# Mutating a nanobody against a DUF2218 protein

The target is a DUF2218 domain-containing protein from Pseudomonadaceae.

Target sequence: MYQSRASVSTPNAERLIKRLSNHWRHKFPVQLSPEGADIELPIGTCSLHNTQGGLQVTLKASEDEQLQRMQTVVADHLQRMGNDEALAFDWQP

Starting nanobody, numbered sequentially along the chain: QVQLQESGGGLVQAGGSLRLSCAASAATLSKLAMGWYRQAPGKERAAAAAAIAGGTTLAADSVKGRFTISRDNAKNTVYLQMNSLKPEDTAVYYCAAAGGLEIEWSYWGQGTQVTVSS

A model of the two together, with the target as the first chain:
């Protein structure tokens, strides 16, 4: 199991979580909680957590290539959900 | 390319059981994420159960404890065991698959009807 996480500085974590979850809920299983969402993609798990001033994104996959693919796709989707807000993703183990 | 064929659907009384099968061809099942989706009349297609990459399995809350997804890699087949069926489980059930780097479910079967009578 491979994992990475990014702590994204943003005042809009709640909105980002809601927009991404709504975008994907009819394609993938999405589990909502007060603080976040877990999204089950075919290649792995994307967990979003509101850290009160930021967004923590945690990705888990069984293969490193899958993890790298998820990093790219999730970051791209979140950036689109953020409109003109620039989001920085610094993926760590 | 990858072709999926469902079987095992039918009419069953509430409280009964059914086992759906999905045979895959033109690909090795162990390298795919596999899932079962269902579409009830007038509803959007929704996940019922999935075996995502890495062997994690999950089920929708409405079917937890009643539906179990499993694989037989030697037969290149995935199963959905459905127990304690309710009329609300009436739907067309679809087998779906995704390649190892695919974010979306790219391959779908034609569906098999499950009807649960009260």
């Amino acid at each position: 199991m491979y994992q990475s996480r990014a702590s994204v500085s943003t005042p809009n974590a709640e909105r980002l979580i809601k927009r991404l979850s709504n975008h994907w809920r009819h394609k993938f299983p999405v589990q909502l909680s007060p603080e976040g969402a877990d999204i089950e993609l075919p290649i792995g798990t994307c967990s979003l957590h509101n850290t009160q001033g930021g967004l923590q994104v945690t990705l888990k996959a069984s293969e490193d290539e899958q993890l790298q693919r998820m990093q790219t796709v999730v970051a791209d989707h979140l950036q689109r959900m953020g409109n003109d807000e620039a989001l920085a993703f610094d993926w760590q183990p | 390319q990858v072709q999926l064929q469902e079987s095992g659907g039918g009419l069953v009384q509430a409280g009964g059981s059914l086992r759906l099968s999905c045979a895959a061809s033109a690909a090795t099942l162990s390298k795919l994420a596999m899932g079962w989706y269902r579409q009830a009349p007038g509803k959007e297609r929704a996940a019922a159960a999935a075996a995502i990459a890495g062997g994690t399995t999950l089920a929708a809350d409405s079917v937890k404890g009643r539906f179990t997804i499993s694989r037989d890699n030697a037969k290149n087949t995935v199963y959905l065991q459905m127990n304690s069926l309710k009329p609300e489980d009436t739907a067309v059930y679809y087998c779906a698959a995704a390649g190892g780097l695919e974010i979306e479910w790219s391959y779908w079967g034609q569906g098999t009807q499950v009807t649960v009578s009260s």

All structures and binding outcomes here are computed predictions, not measurements.

## Leu101Pro/Ile103Tyr/Glu104Asp

These mutations lie in the binder's CDR3. Leu101 rests against target Glu65 and Gln66, Ile103 against target Leu41, Ile43 and Val73, and Glu104 forms a salt bridge with target Lys27.

Predicted affinity is greatly diminished versus the starting design, which remains the current lead. The mutant cannot be placed reliably on the target. Proline may distort the loop, or tyrosine may crowd its neighbors, but the effects cannot be separated.

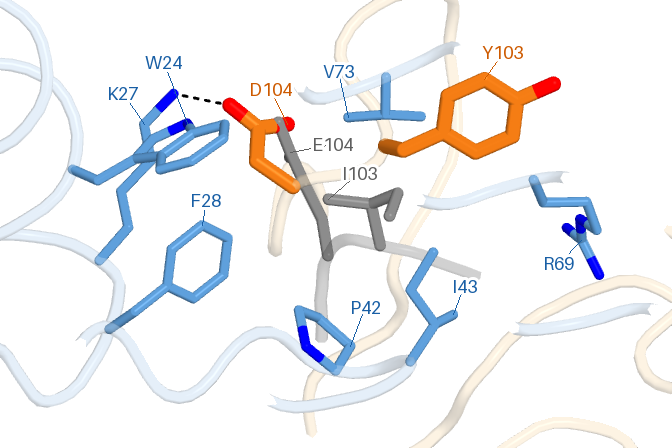
Ile103Tyr and Glu104Asp near target Lys27, Ile43 and Val73, with old side chains gray, new ones orange and target residues blue. These views use one predicted model apiece and draw its polar contacts as dashes; the text goes by what most predictions agree on, which may be fewer bonds.

## Gly54Leu/Gly100Ala/Glu102Met

The backbones of binder Gly54 (CDR2) and Gly100 (CDR3) hydrogen-bond to target Ser62 and Gln66, respectively. Binder Glu102 only grazes target Pro42 and Ile43.

This mutant, set against the current lead, is a weaker predicted binder. Ala100 keeps its bond and Met102 stays peripheral, but Leu54 loses the bond to Ser62. Binder Ala53 lets go of target Pro42 and Ile43, and framework Tyr37 exchanges its bond to target Lys27 for contact with Pro29. These losses may explain the decline, though no single mutation can be blamed.

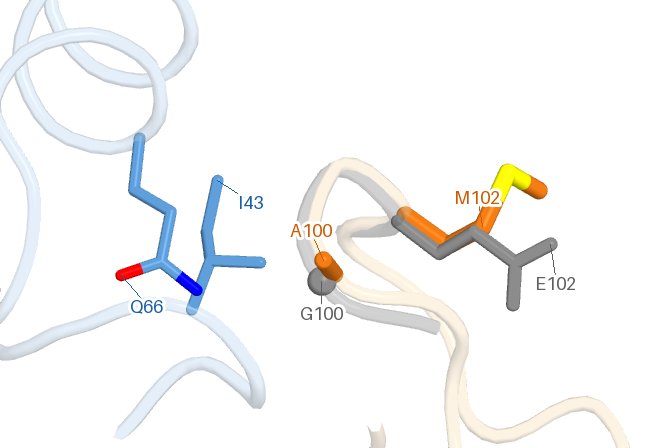
Gly100Ala and Glu102Met beside target Ile43 and Gln66.

## Gly54Arg

Here binder Gly54, with its backbone bond to target Ser62, changes alone.

The modelled interaction is essentially unaffected, and the current lead stays. Arg54 leans against Ser62 without that bond, while binder Ala53 loses target Pro42 and Ile43, and binder Ile103 loses target Leu41. These contacts appear dispensable, so the similar CDR2 losses are probably not enough to explain the previous mutant.

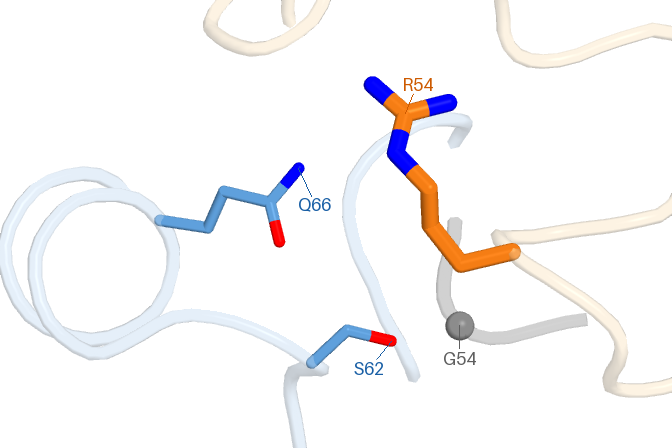
Gly54Arg with target Ser62 and Gln66.

## Leu101Gln

Binder Leu101 lies against Glu65 and Gln66 on a target helix.

With glutamine here, the binder is expected to bind far less strongly, and no dependable complex emerges. The two side chains are similar in size, which suggests that hydrophobic character matters. Even polar target residues have nonpolar carbon stems that a leucine can cover.

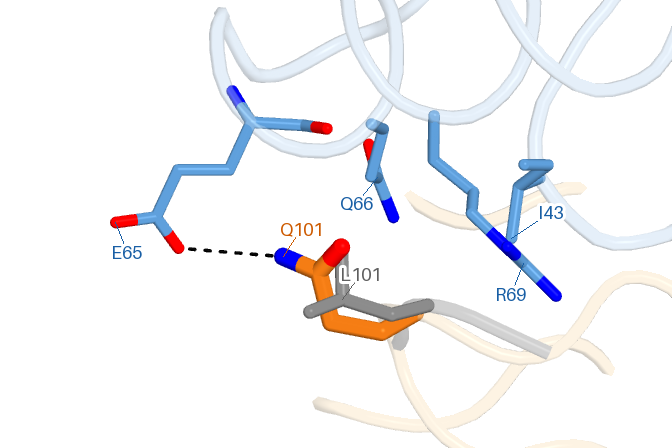
Leu101Gln beside target Glu65, Gln66 and Arg69.

## Gly54Asn/Ala98Met/Glu104Ser

Binder Gly54 bonds to target Ser62, Ala98 in CDR3 touches target Pro42, and Glu104 pairs with target Lys27.

Per the model, binding moves sharply downward from the current lead, and the binder's position becomes uncertain. Methionine may be too large for the space beside Pro42, and serine cannot form the salt bridge, but neither explanation is tested alone.

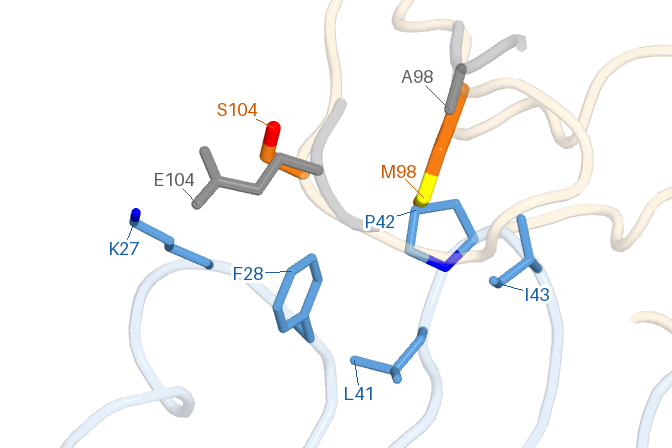
Glu104Ser and Ala98Met, overlaid on the earlier design's pose, near target Lys27, Phe28 and Pro42.

## Ile52Thr

In the binder's CDR2, Ile52 contacts target Pro42 and Gly44.

Predicted affinity is greatly improved, and this mutant becomes the current lead. Thr52 keeps only Gly44, and binder Ala53 and Gly54 give up their contacts. Meanwhile, binder Tyr37, Ala47 and Ala50 settle against target Lys27, Phe28 and Pro29, respectively. The smaller, more polar side chain probably lets the nanobody reseat itself, bringing its framework closer to the target.

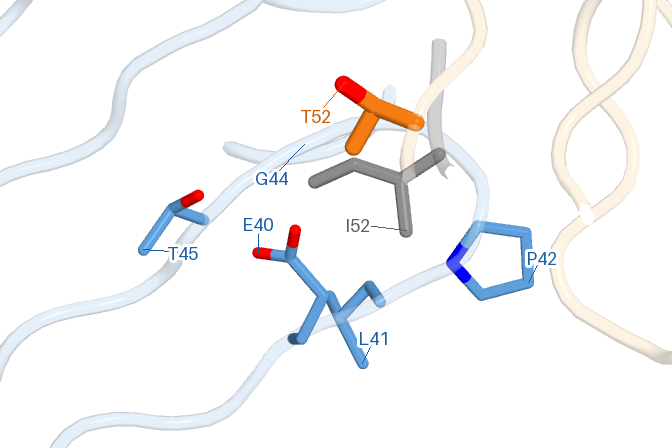
Ile52Thr beside target Glu40, Pro42 and Gly44.

## Leu101Ile

In the new lead, binder Leu101 touches target Glu65 and Gln66, and its backbone bonds to target Arg69.

The mutant is an equivalent predicted binder and is not carried forward. Ile101 rests against the same residues, although the bond to Arg69 gives way to simple contact. Unlike glutamine, isoleucine preserves the hydrophobic surface, which may be why it is tolerated.

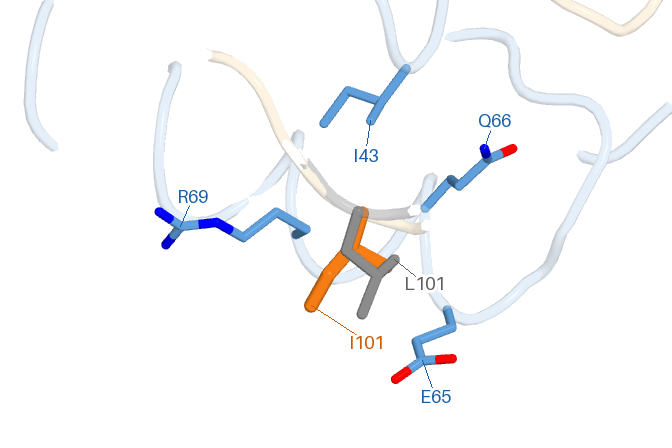
Leu101Ile with target Glu65, Gln66 and Arg69.

## Trp105Phe

Binder Trp105, in CDR3, lies against target Pro42.

The computed interaction benefits, so Phe105 joins Thr52 in the current lead. Phenylalanine makes the same contact, leaving the gain without an obvious cause. Aromatic faces pair well with proline rings, and the smaller one may simply fit more easily.

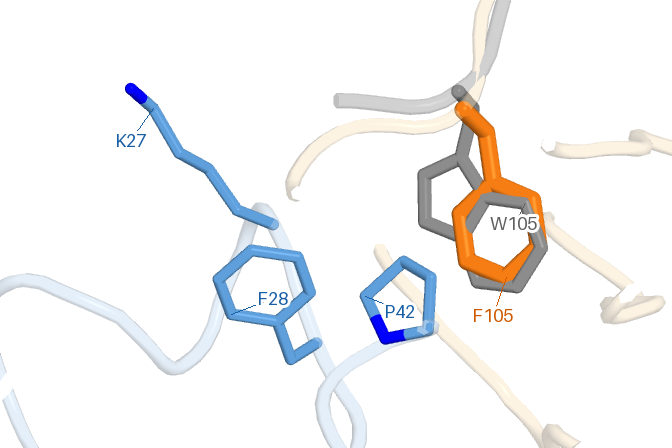
Trp105Phe near target Lys27, Phe28 and Pro42.

## Leu58Tyr

Binder Leu58, in CDR2, now spans target Pro29 and the strand residues Gln31, Asp38, Ile39 and Glu40.

With tyrosine here, the binder is predicted to bind much less strongly than the current lead. Tyr58 retains only Pro29 and Glu40. Binder Ala59 loses its backbone bond to target Gln31, and binder Ala47 and Ala60 lose target Phe28 and Pro29. New contacts, from binder Glu44 to target His26 and binder Glu104 to Phe28, do not compensate. The rigid ring probably cannot nestle against the strands as leucine does.

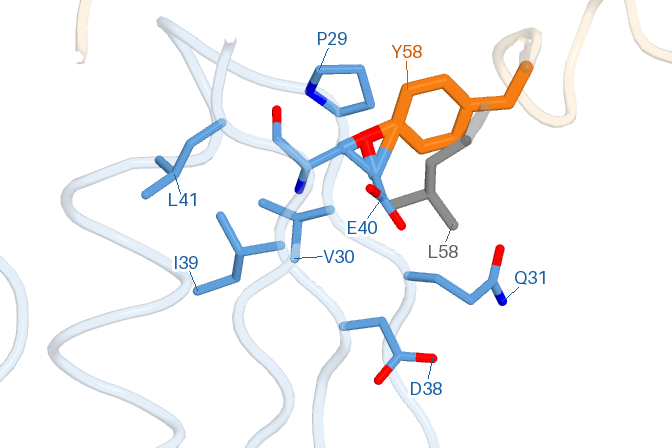
Leu58Tyr with target Pro29, Gln31, Asp38, Ile39 and Glu40.

## Glu104Asp

Binder Glu104 both lies along target Lys27 and forms a salt bridge with it.

Modelled binding moves neither up nor down, and the current lead keeps glutamate. The shorter Asp104 preserves the salt bridge but loses the packing, which seems to contribute little. This hints that the first mutant's trouble lay with Pro101 or Tyr103, although the background differs.

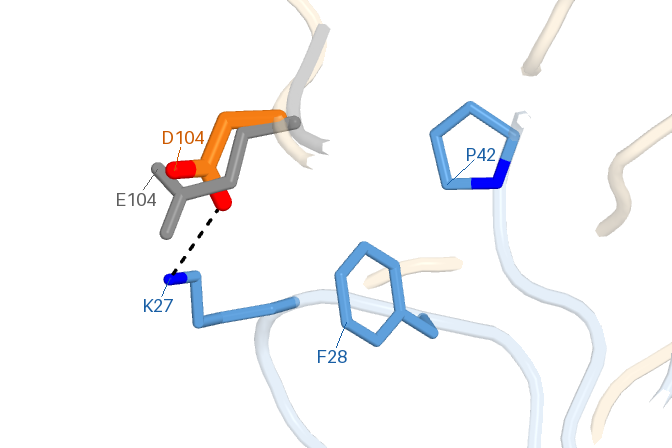
Glu104Asp near target Lys27 and Phe28.

## Phe105Leu

Binder Phe105 supplies an aromatic face to target Pro42.

Predicted affinity is diminished versus the current lead. Leu105 hardly reaches Pro42, and binder Leu101 and Ile103 both lose their hold on target Arg69. Smaller is therefore not always better: a flat ring of moderate size seems to cover the proline and support the rest of CDR3.

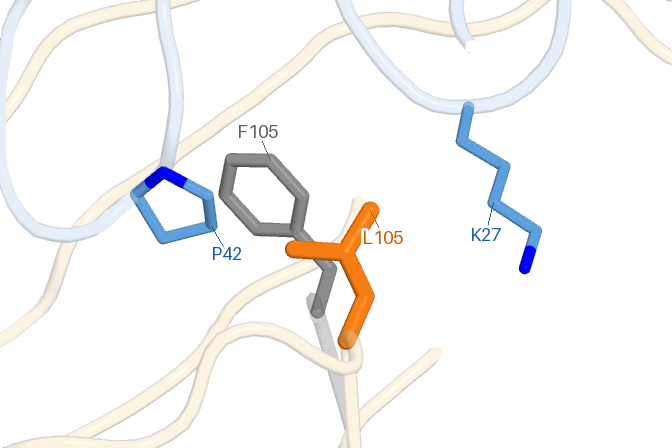
Phe105Leu with target Lys27 and Pro42.

## Thr56Tyr/Leu101Phe/Phe105Leu

Binder Thr56, in CDR2, only brushes target Met1, Glu40 and Thr45. Binder Leu101 engages target Glu65, Gln66 and Arg69, and Phe105 covers target Pro42.

This mutant is a much weaker predicted binder than the current lead. Tyr56 reaches target Met1, Lys60 and Ala61, and Phe101 adds target Glu63. However, Leu105 leaves Pro42, and binder Ile103 loses Arg69. Phe105Leu alone costs less, so one or both new rings probably add to the penalty despite their extra contacts.

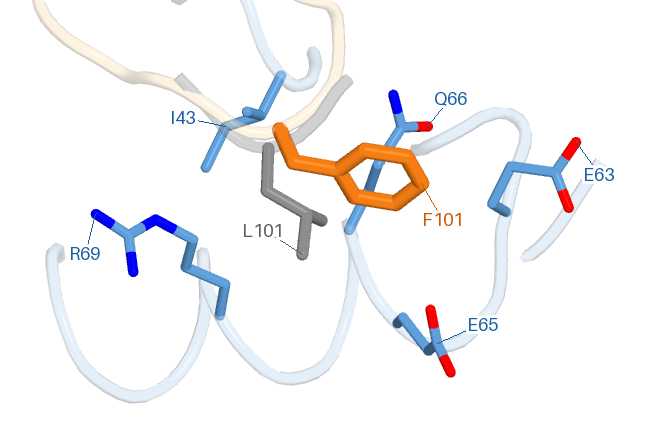
Leu101Phe among target Glu63, Glu65, Gln66 and Arg69.

## Leu101Ile with Phe105 present

Binder Leu101, still against target Glu65 and Gln66 and bonded to Arg69, again becomes isoleucine.

The predicted interaction is unaffected, and leucine stays. As before, Ile101 touches these residues without the backbone bond, suggesting that nonpolar coverage matters more than the exact branching.

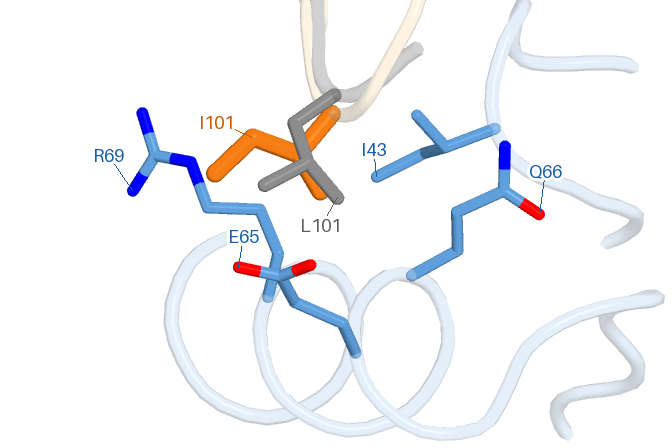
Leu101Ile beside target Glu65, Gln66 and Arg69.

## Leu58Ile

The same exchange is made at binder Leu58, which contacts target Pro29, Gln31, Asp38, Ile39 and Glu40.

This mutant is expected to bind far less strongly than the current lead. Ile58 loses only Ile39, a small change that does not fully explain the drop. Isoleucine branches closer to the backbone, and together with the tyrosine result this suggests a site that demands leucine's particular shape.

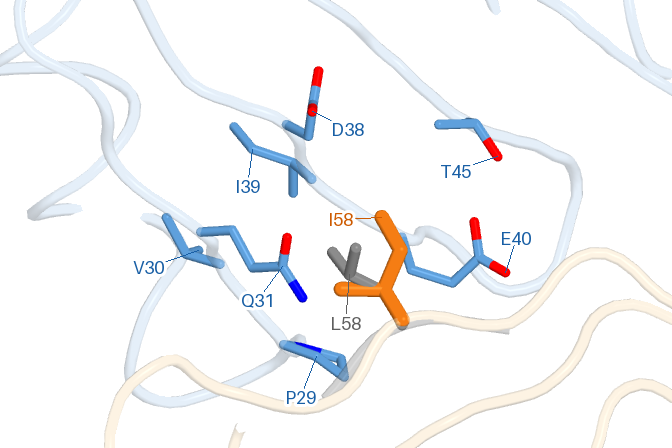
Leu58Ile with target Pro29, Gln31, Asp38, Ile39 and Glu40.

## Leu29Phe/Thr56Ser/Glu104Tyr

Binder Leu29, in CDR1, has no persistent target contact. Binder Thr56 skims target Met1, Glu40 and Thr45, and Glu104 pairs with target Lys27.

Per the model, binding moves upward, and all three mutations enter the current lead. Ser56 hydrogen-bonds to Glu40 and Thr45. Tyr104 gives up the salt bridge but bonds to target Trp24 and lies against Lys27 and Phe28. Binder framework residues Glu44 and Ala46 also engage target His26, while Phe29 still makes no lasting contact. Ser56 and Tyr104 are plausible contributors, but neither is isolated.

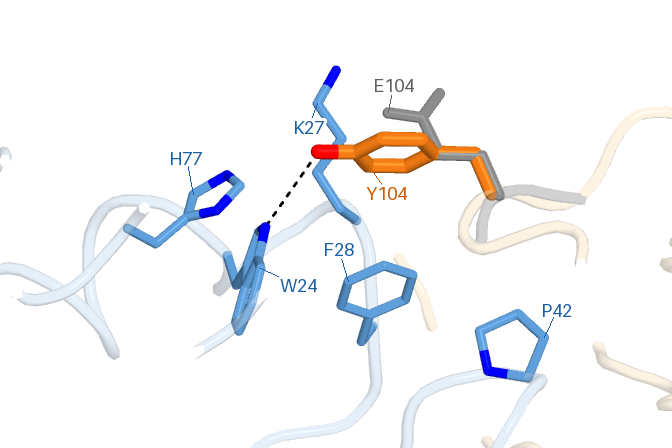
Glu104Tyr with target Trp24, Lys27 and Phe28.

## Ala33Leu

Binder Ala33, in CDR1, sets its methyl group against target Pro42.

Predicted affinity is greatly diminished versus the current lead. Leu33 adds contact with target Ile43, but binder Glu44 loses target His26, and binder Thr57 loses its backbone bond to target Glu40. The larger side chain probably acts as a wedge, loosening the interface elsewhere.

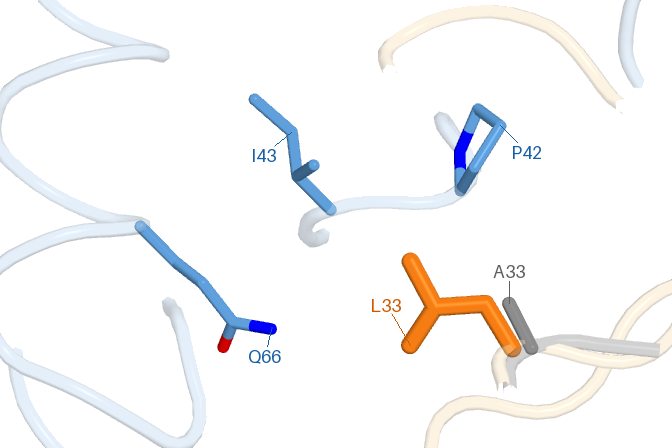
Ala33Leu beside target Pro42 and Ile43.

## Ala59Ser/Gly100Ser/Leu101Ile

The backbones of binder Ala59 (CDR2) and Gly100 bond to target Gln31 and Gln66, respectively. Binder Leu101 touches target Glu65 and Gln66 and bonds to Arg69.

The mutant is an equivalent predicted binder, so the current lead stands. All the backbone bonds persist, though Ile101 no longer rests on Gln66. Bonds made through the main chain can plausibly survive small side-chain changes.

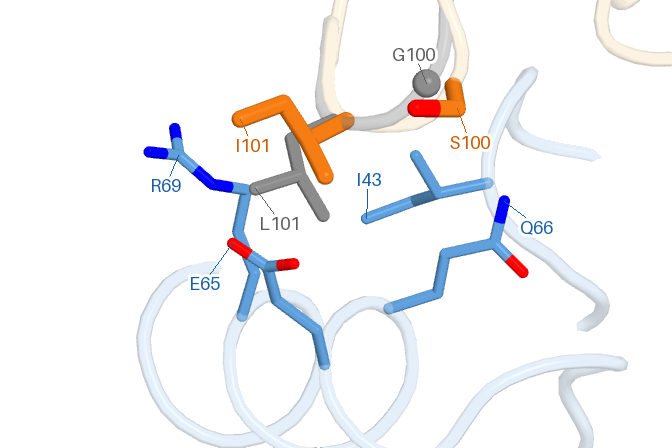
Leu101Ile and Gly100Ser near target Glu65, Gln66 and Arg69.

## What the predictions favor

The best design carries Leu29Phe/Ile52Thr/Thr56Ser/Glu104Tyr/Trp105Phe. Its complex is modelled with confidence, and it is predicted to bind far better than the starting nanobody.

Final sequence: QVQLQESGGGLVQAGGSLRLSCAASAATFSKLAMGWYRQAPGKERAAAAAATAGGSTLAADSVKGRFTISRDNAKNTVYLQMNSLKPEDTAVYYCAAAGGLEIYFSYWGQGTQVTVSS

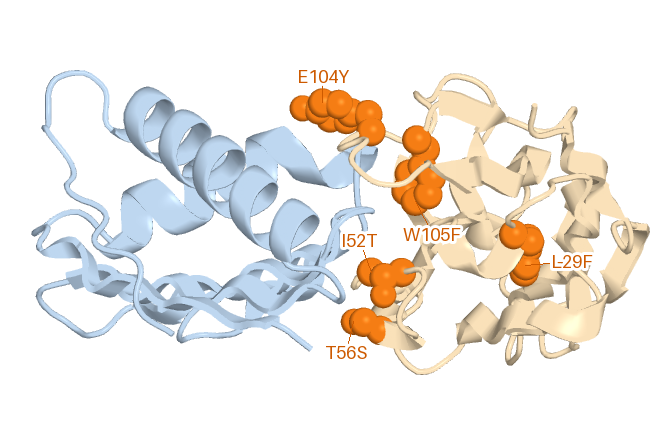
The final complex, with the target pale blue, the binder pale orange and the changed side chains as orange spheres.

Around target Pro42, the predictions favor close fit over bulk: alanine at binder position 33, threonine at 52 and phenylalanine at 105, with Ala98 left in place. Along target Pro29, Gln31 and Asp38 to Glu40, they favor leucine specifically at binder position 58, flanked by backbone hydrogen bonds. The target helix bearing Glu65, Gln66 and Arg69 suits leucine or isoleucine at binder position 101, with Ile103 reaching target Val73.

Binder Ser56, bonded to target Glu40 and Thr45, and Tyr104, beside target Trp24, Lys27 and Phe28, are favored as part of a combination, so a salt bridge to Lys27 appears optional. The binder's framework extends the interface along target His26 to Leu32.

The predictions argue against leucine at binder positions 33 and 105, tyrosine or isoleucine at 58, and glutamine at 101. They also caution against adding bulk merely to gain contacts, since a side chain that reaches further can cost more elsewhere in the interface.